# Designing a nanobody against an archaeal ferredoxin

Target, a ferredoxin from Archaea: MPRPKLKINPAKCTGCEMCVSVCTMVHEKVVNPKRSRIRIVKEKNFDFKIIVCMQCEDPACVKACPVNAIYIHEKLNIPIVDSEKCTGCGKCVEACPFKAIWIDPVTKKAIKCDLCMGDPQCVKYCSAEAITYG

Starting nanobody, numbered sequentially along the chain: QVQLVESGGGLVQAGGSLRLSCVVSGSISNIYSMGWYRQAPGKQRELVAAIHSSGTPIYVDSVKGRFTISKDNAKKTVYLQMNSLKPEDTADYFCNLIDYERYGESVWGQGTQVTVSS

Computed backbone of the complex, before any changes:
Amino acid sequence: MPRPKLKINPAKCTGCEMCVSVCTMVHEKVVNPKRSRIRIVKEKNFDFKIIVCMQCEDPACVKACPVNAIYIHEKLNIPIVDSEKCTGCGKCVEACPFKAIWIDPVTKKAIKCDLCMGDPQCVKYCSAEAITYG
Amino acid sequence: QVQLVESGGGLVQAGGSLRLSCVVSGSISNIYSMGWYRQAPGKQRELVAAIHSSGTPIYVDSVKGRFTISKDNAKKTVYLQMNSLKPEDTADYFCNLIDYERYGESVWGQGTQVTVSS
């Protein structure tokens, strides 16, 4: 069965970064773009790139983790980082072909999109519908 | 230098209302967001509400429907209207500003105390 994932349409993105802010609010109870699990990059000519975990069918991040801190969640069927096992080594960051895993500057552990455990809040705040789910 | 000065705190009975104000002074180039955080004794500072540069508000679940964040760009002021106050809302309330150009660097006010008696 295919993994659930966010659907990304960068052509619709306006660059407002509400998705970034709400992601940090939900996960960390702060507004801090350095801690977001989704990032917006301004390209030339007012194009935007939306960087978020693609919930790969064969996730390189799971394979790369030397302490097995990244596991497939039984019910959600997506890779999840177990922060208690994570050492912050960054091998998953290097292995991700989409560069969609980061080290949290506060916890020093790997972070990636977890779909807000099945209720992605970034979708609710993306009025341009550049980010959808379902 | 950018400075934030909070006002409007005080003692109020449960079920009452207060309006906090945060006045911004100094040179500000590119605001990412402004917000209110609170810190109860012995607890970590936690987000209450934020308002993005676009004008869209964000609230934590515990205050949704009771608190309203707003801004007045002409007065360089952000407000937190707090209705239906509960004793668990008792805390020091801090205004926060995030500068977009410095990628998440925060400016903080000195805080204003809110005490909700039962």

Every structure and effect described here comes from computational prediction, not from measurement.

1. Problem: What does Y32S+Y100M, in the binder's CDR1 and CDR3, do to the starting design? Solution: Predicted binding is much weaker. In the parent, both tyrosines hydrogen-bond to target E17, and Y32 also bonds to target S21 and rests against P33. The variant cannot be placed reliably, and either substitution could be responsible. The starting design remains the parent.

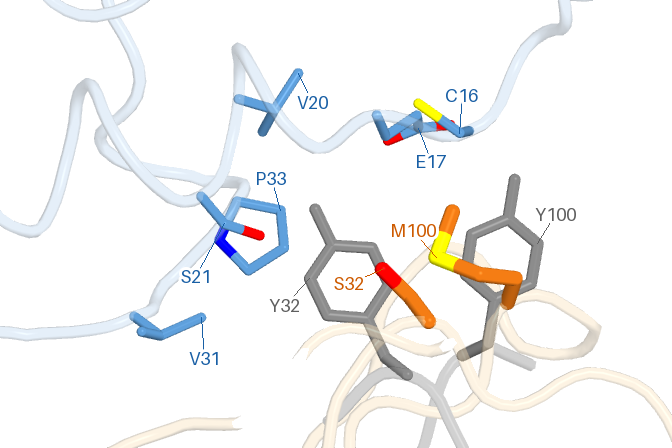
Y32S+Y100M near target E17, S21 and P33, with old side chains gray, new ones orange and target residues blue. These views use one predicted model apiece and draw its polar contacts as dashes; only those that persist from model to model count as bonds in the text.

2. Problem: How does S33F+H52V, in CDR1 and CDR2, fare? Solution: It is predicted to bind far more weakly and is dropped. Binder S33 only grazes target V31, while binder H52 bonds to the target's C16 backbone and lies against E17 and M18. No dependable complex emerges, so crowding by phenylalanine and loss of the histidine's contacts are both possible causes.

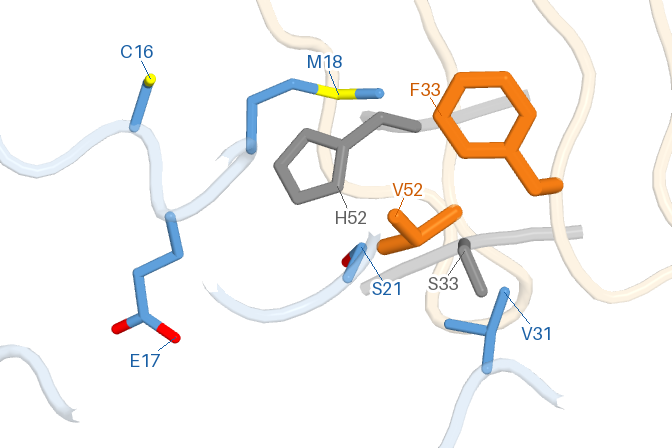
S33F+H52V beside target C16, E17, M18 and V31.

3. Problem: What happens with Y32S alone? Solution: Predicted binding is again much weaker, and the parent stays. Even with binder Y100 intact, the nanobody's placement becomes uncertain. Serine keeps a hydroxyl but probably lacks the reach and ring surface to span target E17, S21 and P33.

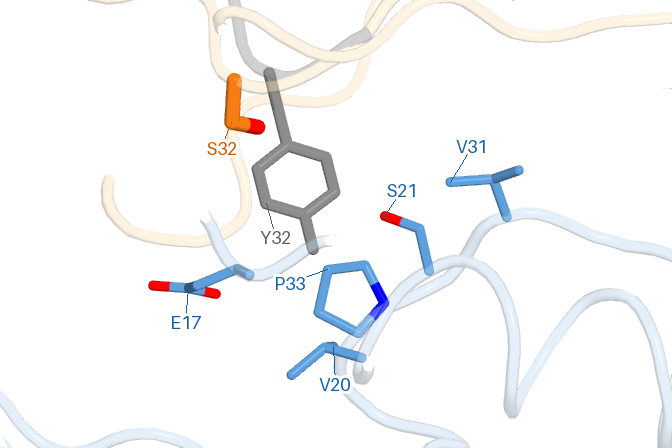
Y32S facing target E17, S21 and P33.

4. Problem: What follows from R102Y+G104Y in CDR3? Solution: The variant is predicted to bind more tightly and becomes the parent. Binder G104 hardly reaches the target, whereas Y104 hydrogen-bonds to target E17 and covers P33 and K34. Binder Y32 shifts its bond to the E17 backbone. Position 102 has no lasting contact either way, so G104Y is the likelier contributor, though it is not isolated.

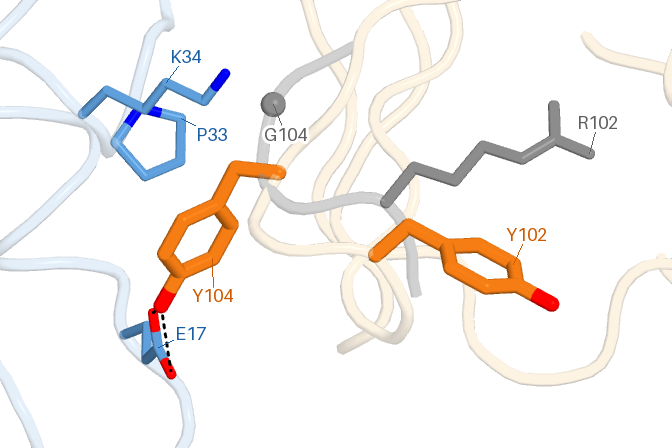
R102Y+G104Y with target E17, P33 and K34.

5. Problem: Does Y104F, which removes that tyrosine's hydroxyl, change anything? Solution: It is predicted to weaken binding, so Y104 stays. The ring still lies on target P33 and K34, but its bond to target E17 disappears. Although binder Y32 regains its earlier bond to E17, the hydroxyl appears useful in this parent.

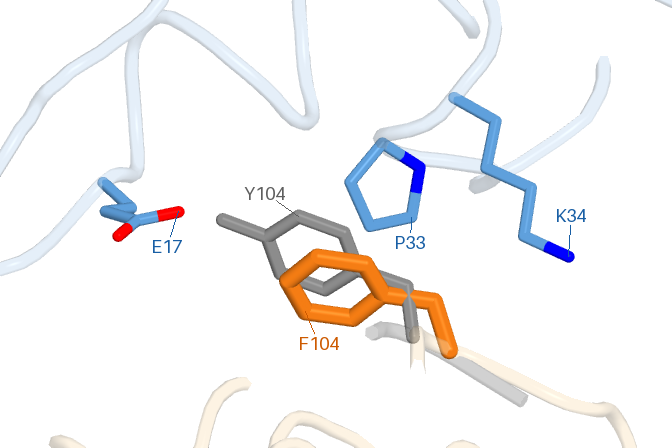
Y104F beside target E17, P33 and K34.

6. Problem: What is the effect of H52N+S106E, in CDR2 and CDR3? Solution: Predicted binding is stronger, and both substitutions carry forward. Binder N52 gives up the histidine's bonds to the target backbone and only brushes C16 and M18, while position 106 stays out of steady contact. Binder I58 trades target M18 for V22 and Y125, and binder Y32 bonds to target E17's side chain instead of its backbone and S21. Repacking may help, but the contacts do not clearly explain the gain.

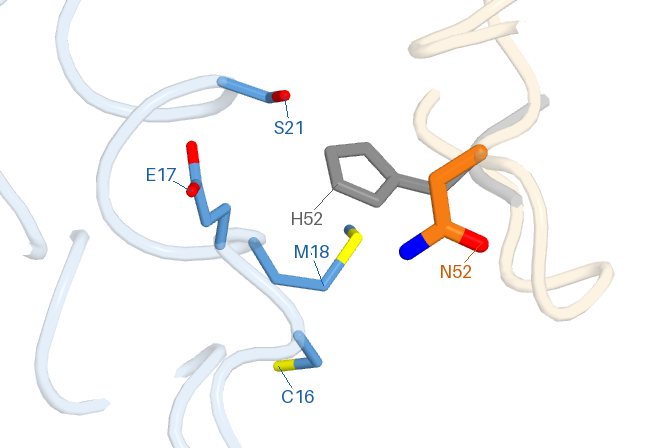
H52N near target C16, E17 and M18.

7. Problem: How does N52I+I58V in CDR2 compare with this parent? Solution: It is predicted to bind much more weakly and is set aside. Binder I52 gains contact with target M18 and S21, but the shorter V58 keeps only target M25, losing V22 and Y125. That lost nonpolar packing may outweigh the gain, although the two effects are not separated.

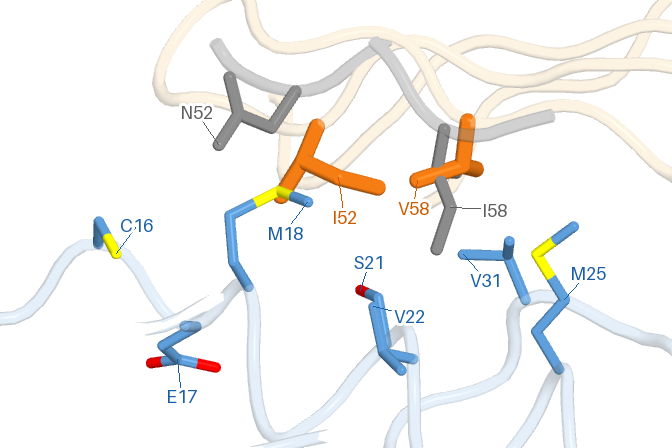
N52I+I58V against target M18, S21, V22 and M25.

8. Problem: What about Y59W+Y104R, in CDR2 and CDR3? Solution: Predicted binding is far weaker, and neither is kept. Either ring at binder position 59 just skims target M25. Binder R104 bonds through its backbone to target K34, but the tyrosine's packing on P33 and K34 is gone, plausibly at a cost. Binder I58 also loses target Y125.

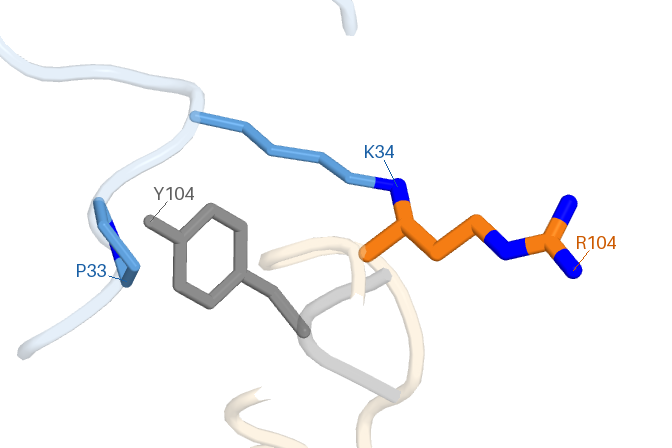
Y104R, from the paired variant, near target P33 and K34.

9. Problem: What does Y104R do by itself? Solution: It is predicted to weaken binding and is discarded. Arginine makes only glancing contact with target K34, and a flexible cation seems a poor replacement for a ring beside proline and lysine. The larger loss in the previous variant suggests that Y59W adds a penalty, which its own contacts do not explain.

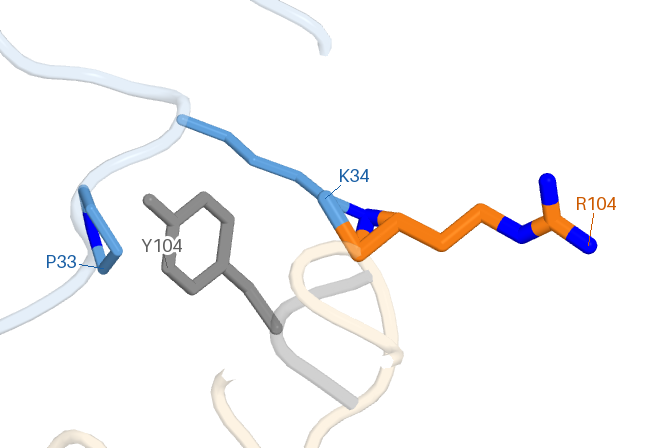
Y104R beside target P33 and K34.

10. Problem: How do the new CDR3 charges of I98R+Y104D fare? Solution: The variant is predicted to bind more weakly, leaving the parent unchanged. Binder I98 rests on target V31 and P33, whereas R98 bonds to the V31 backbone and contacts N32 and P33. Binder D104 touches target K34 but loses P33, and binder A50 loses V31. The added polarity apparently fails to repay the lost packing.

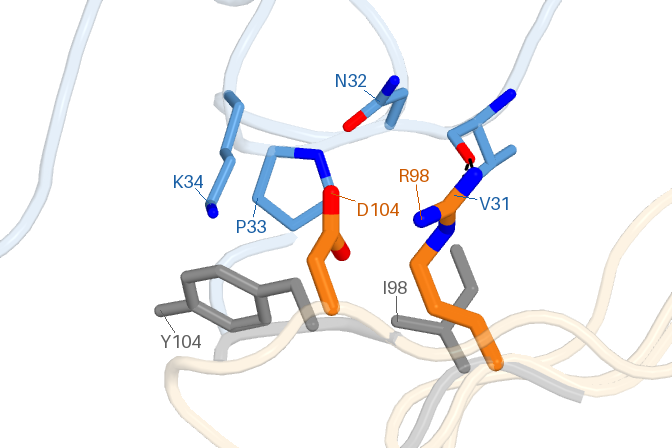
I98R+Y104D along target V31, N32, P33 and K34.

11. Problem: What results from Y32E+Y104L, in CDR1 and CDR3? Solution: Predicted binding is much weaker, so both tyrosines stay. The variant has no trustworthy bound arrangement. It removes the rings lying against target P33, and binder E32 might repel target E17, but neither explanation is isolated.

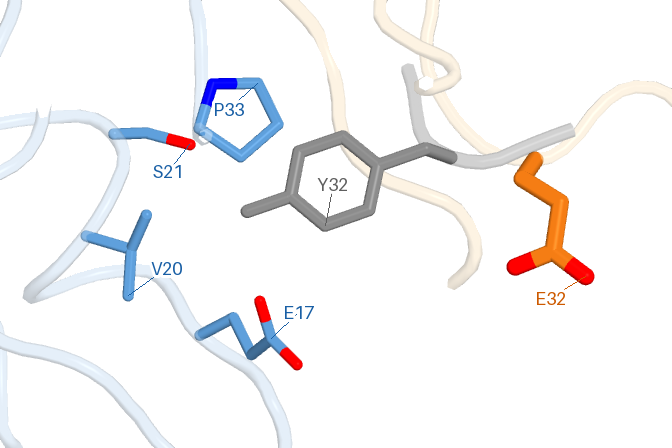
Y32E laid onto the parent's pose, near target E17, S21 and P33.

12. Problem: How does enlarging CDR2 side chains with A50V+I58Y turn out? Solution: It is predicted to weaken binding greatly and is dropped. In the parent, binder A50 meets target V31, and binder I58 fits against target V22, M25 and Y125. Extra bulk may crowd these sites, though the variant's placement is too uncertain to show it.

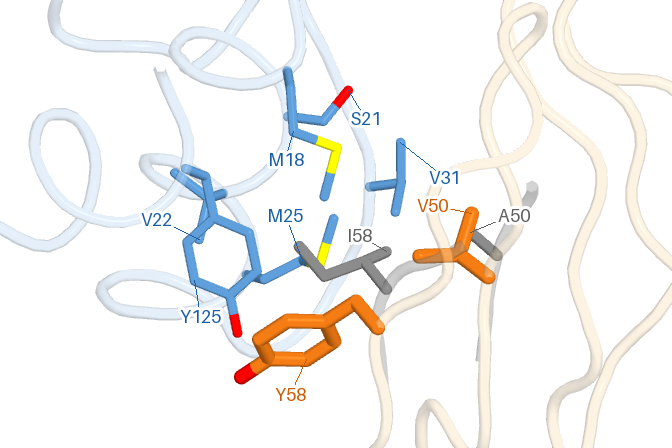
A50V+I58Y among target V22, M25, V31 and Y125.

13. Problem: What does the chemically conservative Y32W+I98V, in CDR1 and CDR3, do? Solution: This variant is predicted to bind far more weakly and is not kept. Binder W32 holds no steady contact, forfeiting target E17 and P33, while binder V98 retains P33 but loses V31. Aromatic character alone seems insufficient at position 32, although I98V may share the blame.

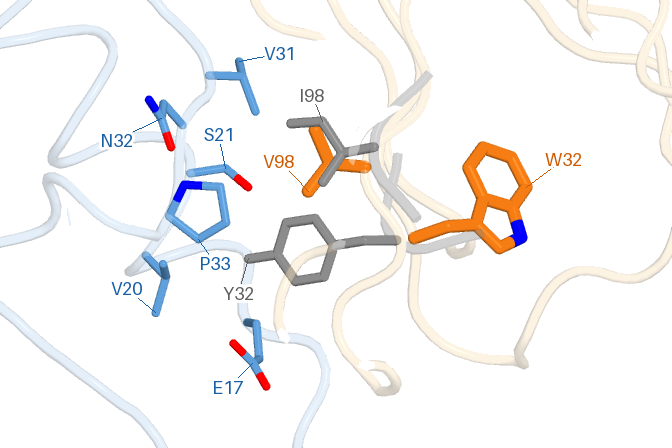
Y32W+I98V near target E17, V31 and P33.

14. Problem: What happens with S53F in CDR2? Solution: Predicted binding is stronger, and this variant becomes the parent. Serine has no persistent target contact, but phenylalanine settles against target C16 and E17. Binder N52 now bonds to the C16 backbone and binder S54 touches C16, though binder I98 loses target V31. The ring probably buries more surface and helps seat CDR2 on this target loop.

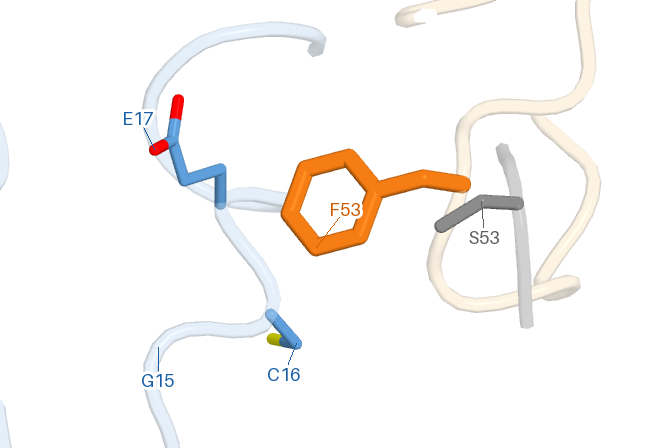
S53F beside target G15, C16 and E17.

15. Problem: How does F53S+Y104G, restoring two starting residues, compare? Solution: It is predicted to bind much more weakly, and the parent stands. Binder S53 lets go of target C16 and E17, while binder G104 loses target P33 and scarcely reaches K34. This fits the earlier signs that both rings supply useful packing.

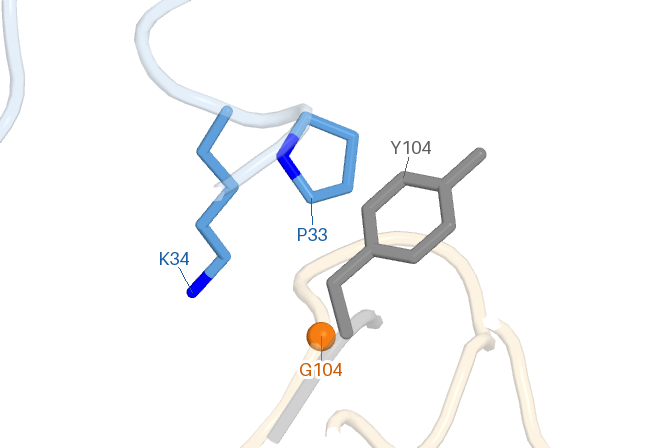
Y104G near target P33 and K34.

16. Problem: What is the effect of A50F in CDR2? Solution: Predicted binding is weaker, so alanine stays. Where A50 meets only target V31, phenylalanine also reaches M18, S21 and M25. However, binder Y32 loses its hold on target E17 and P33. The bulk seems to buy new contacts by displacing more valuable ones.

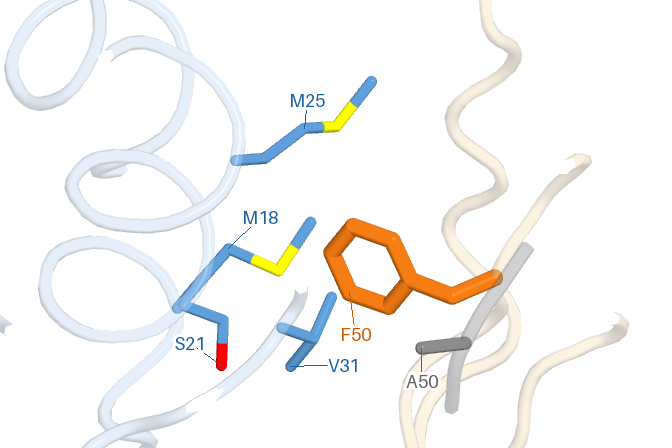
A50F among target M18, S21, M25 and V31.

17. Problem: What does F53T do in CDR2? Solution: It is predicted to weaken binding sharply and is rejected. Like serine, threonine makes no lasting target contact. Binder S54 also loses target C16, and binder I58 loses target S21. A small polar side chain apparently cannot reach the loop surface that phenylalanine covers.

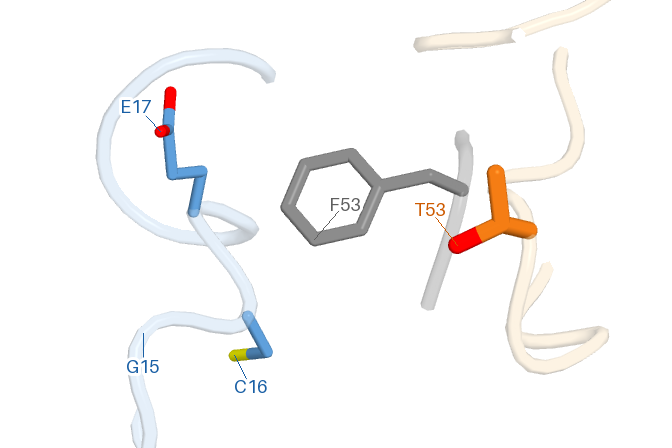
F53T beside target G15, C16 and E17.

18. Problem: How does I58M in CDR2 fare? Solution: The variant is predicted to bind more weakly, and I58 is retained. Methionine keeps target S21 and M25 and adds M18, but loses V22 and Y125, while binder L47 loses target V31. Isoleucine's branched shape probably fits these helices better than a flexible chain does.

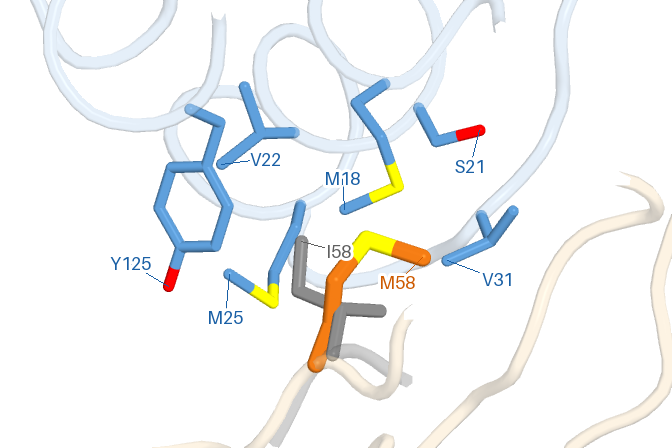
I58M against target M18, S21, V22, M25 and Y125.

The best design is variant 14, carrying H52N+S53F+R102Y+G104Y+S106E. It is predicted to bind much more tightly than the starting nanobody, with a confidently modelled interface.

Its sequence: QVQLVESGGGLVQAGGSLRLSCVVSGSISNIYSMGWYRQAPGKQRELVAAINFSGTPIYVDSVKGRFTISKDNAKKTVYLQMNSLKPEDTADYFCNLIDYEYYYEEVWGQGTQVTVSS

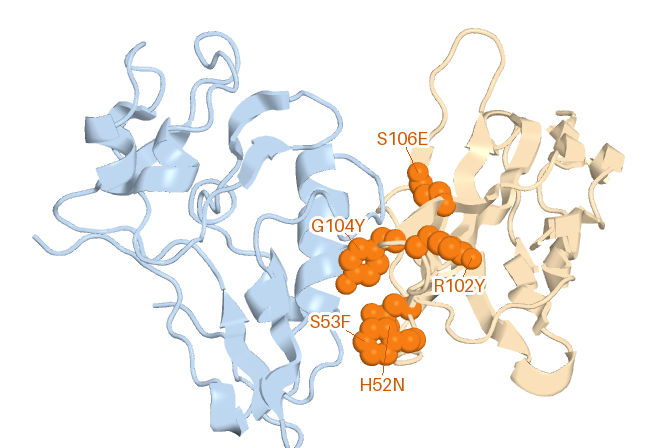
The final complex, with the target pale blue, the binder pale orange and side chains that differ from the start as orange spheres.

Against this target, the predictions favor aromatic rings on the loops around target E17 and P33. Binder Y32 bonds to E17 and lies against P33, binder F53 covers C16 and E17, and binder Y104 covers P33 and K34. Tyrosine outperforms phenylalanine at 104 where tested, although its bond to E17 is absent from the final complex.

On the target's helical patch of S21, V22, M25 and Y125, they favor isoleucine at binder position 58, with a small alanine at 50 against nearby target V31. Binder N52 bonds to the target's C16 backbone and binder I98 rests on P33, though neither is varied alone. Framework Y37 and L47 hold target V30 and V31 but are untested, and the separate value of R102Y and S106E is unknown.

The predictions argue against small or charged replacements for the binder's rings at 32 and 104, small polar residues at 53, added bulk at 50, and reshaping I58. Above all, they favor new contacts that leave binder Y32 against the target.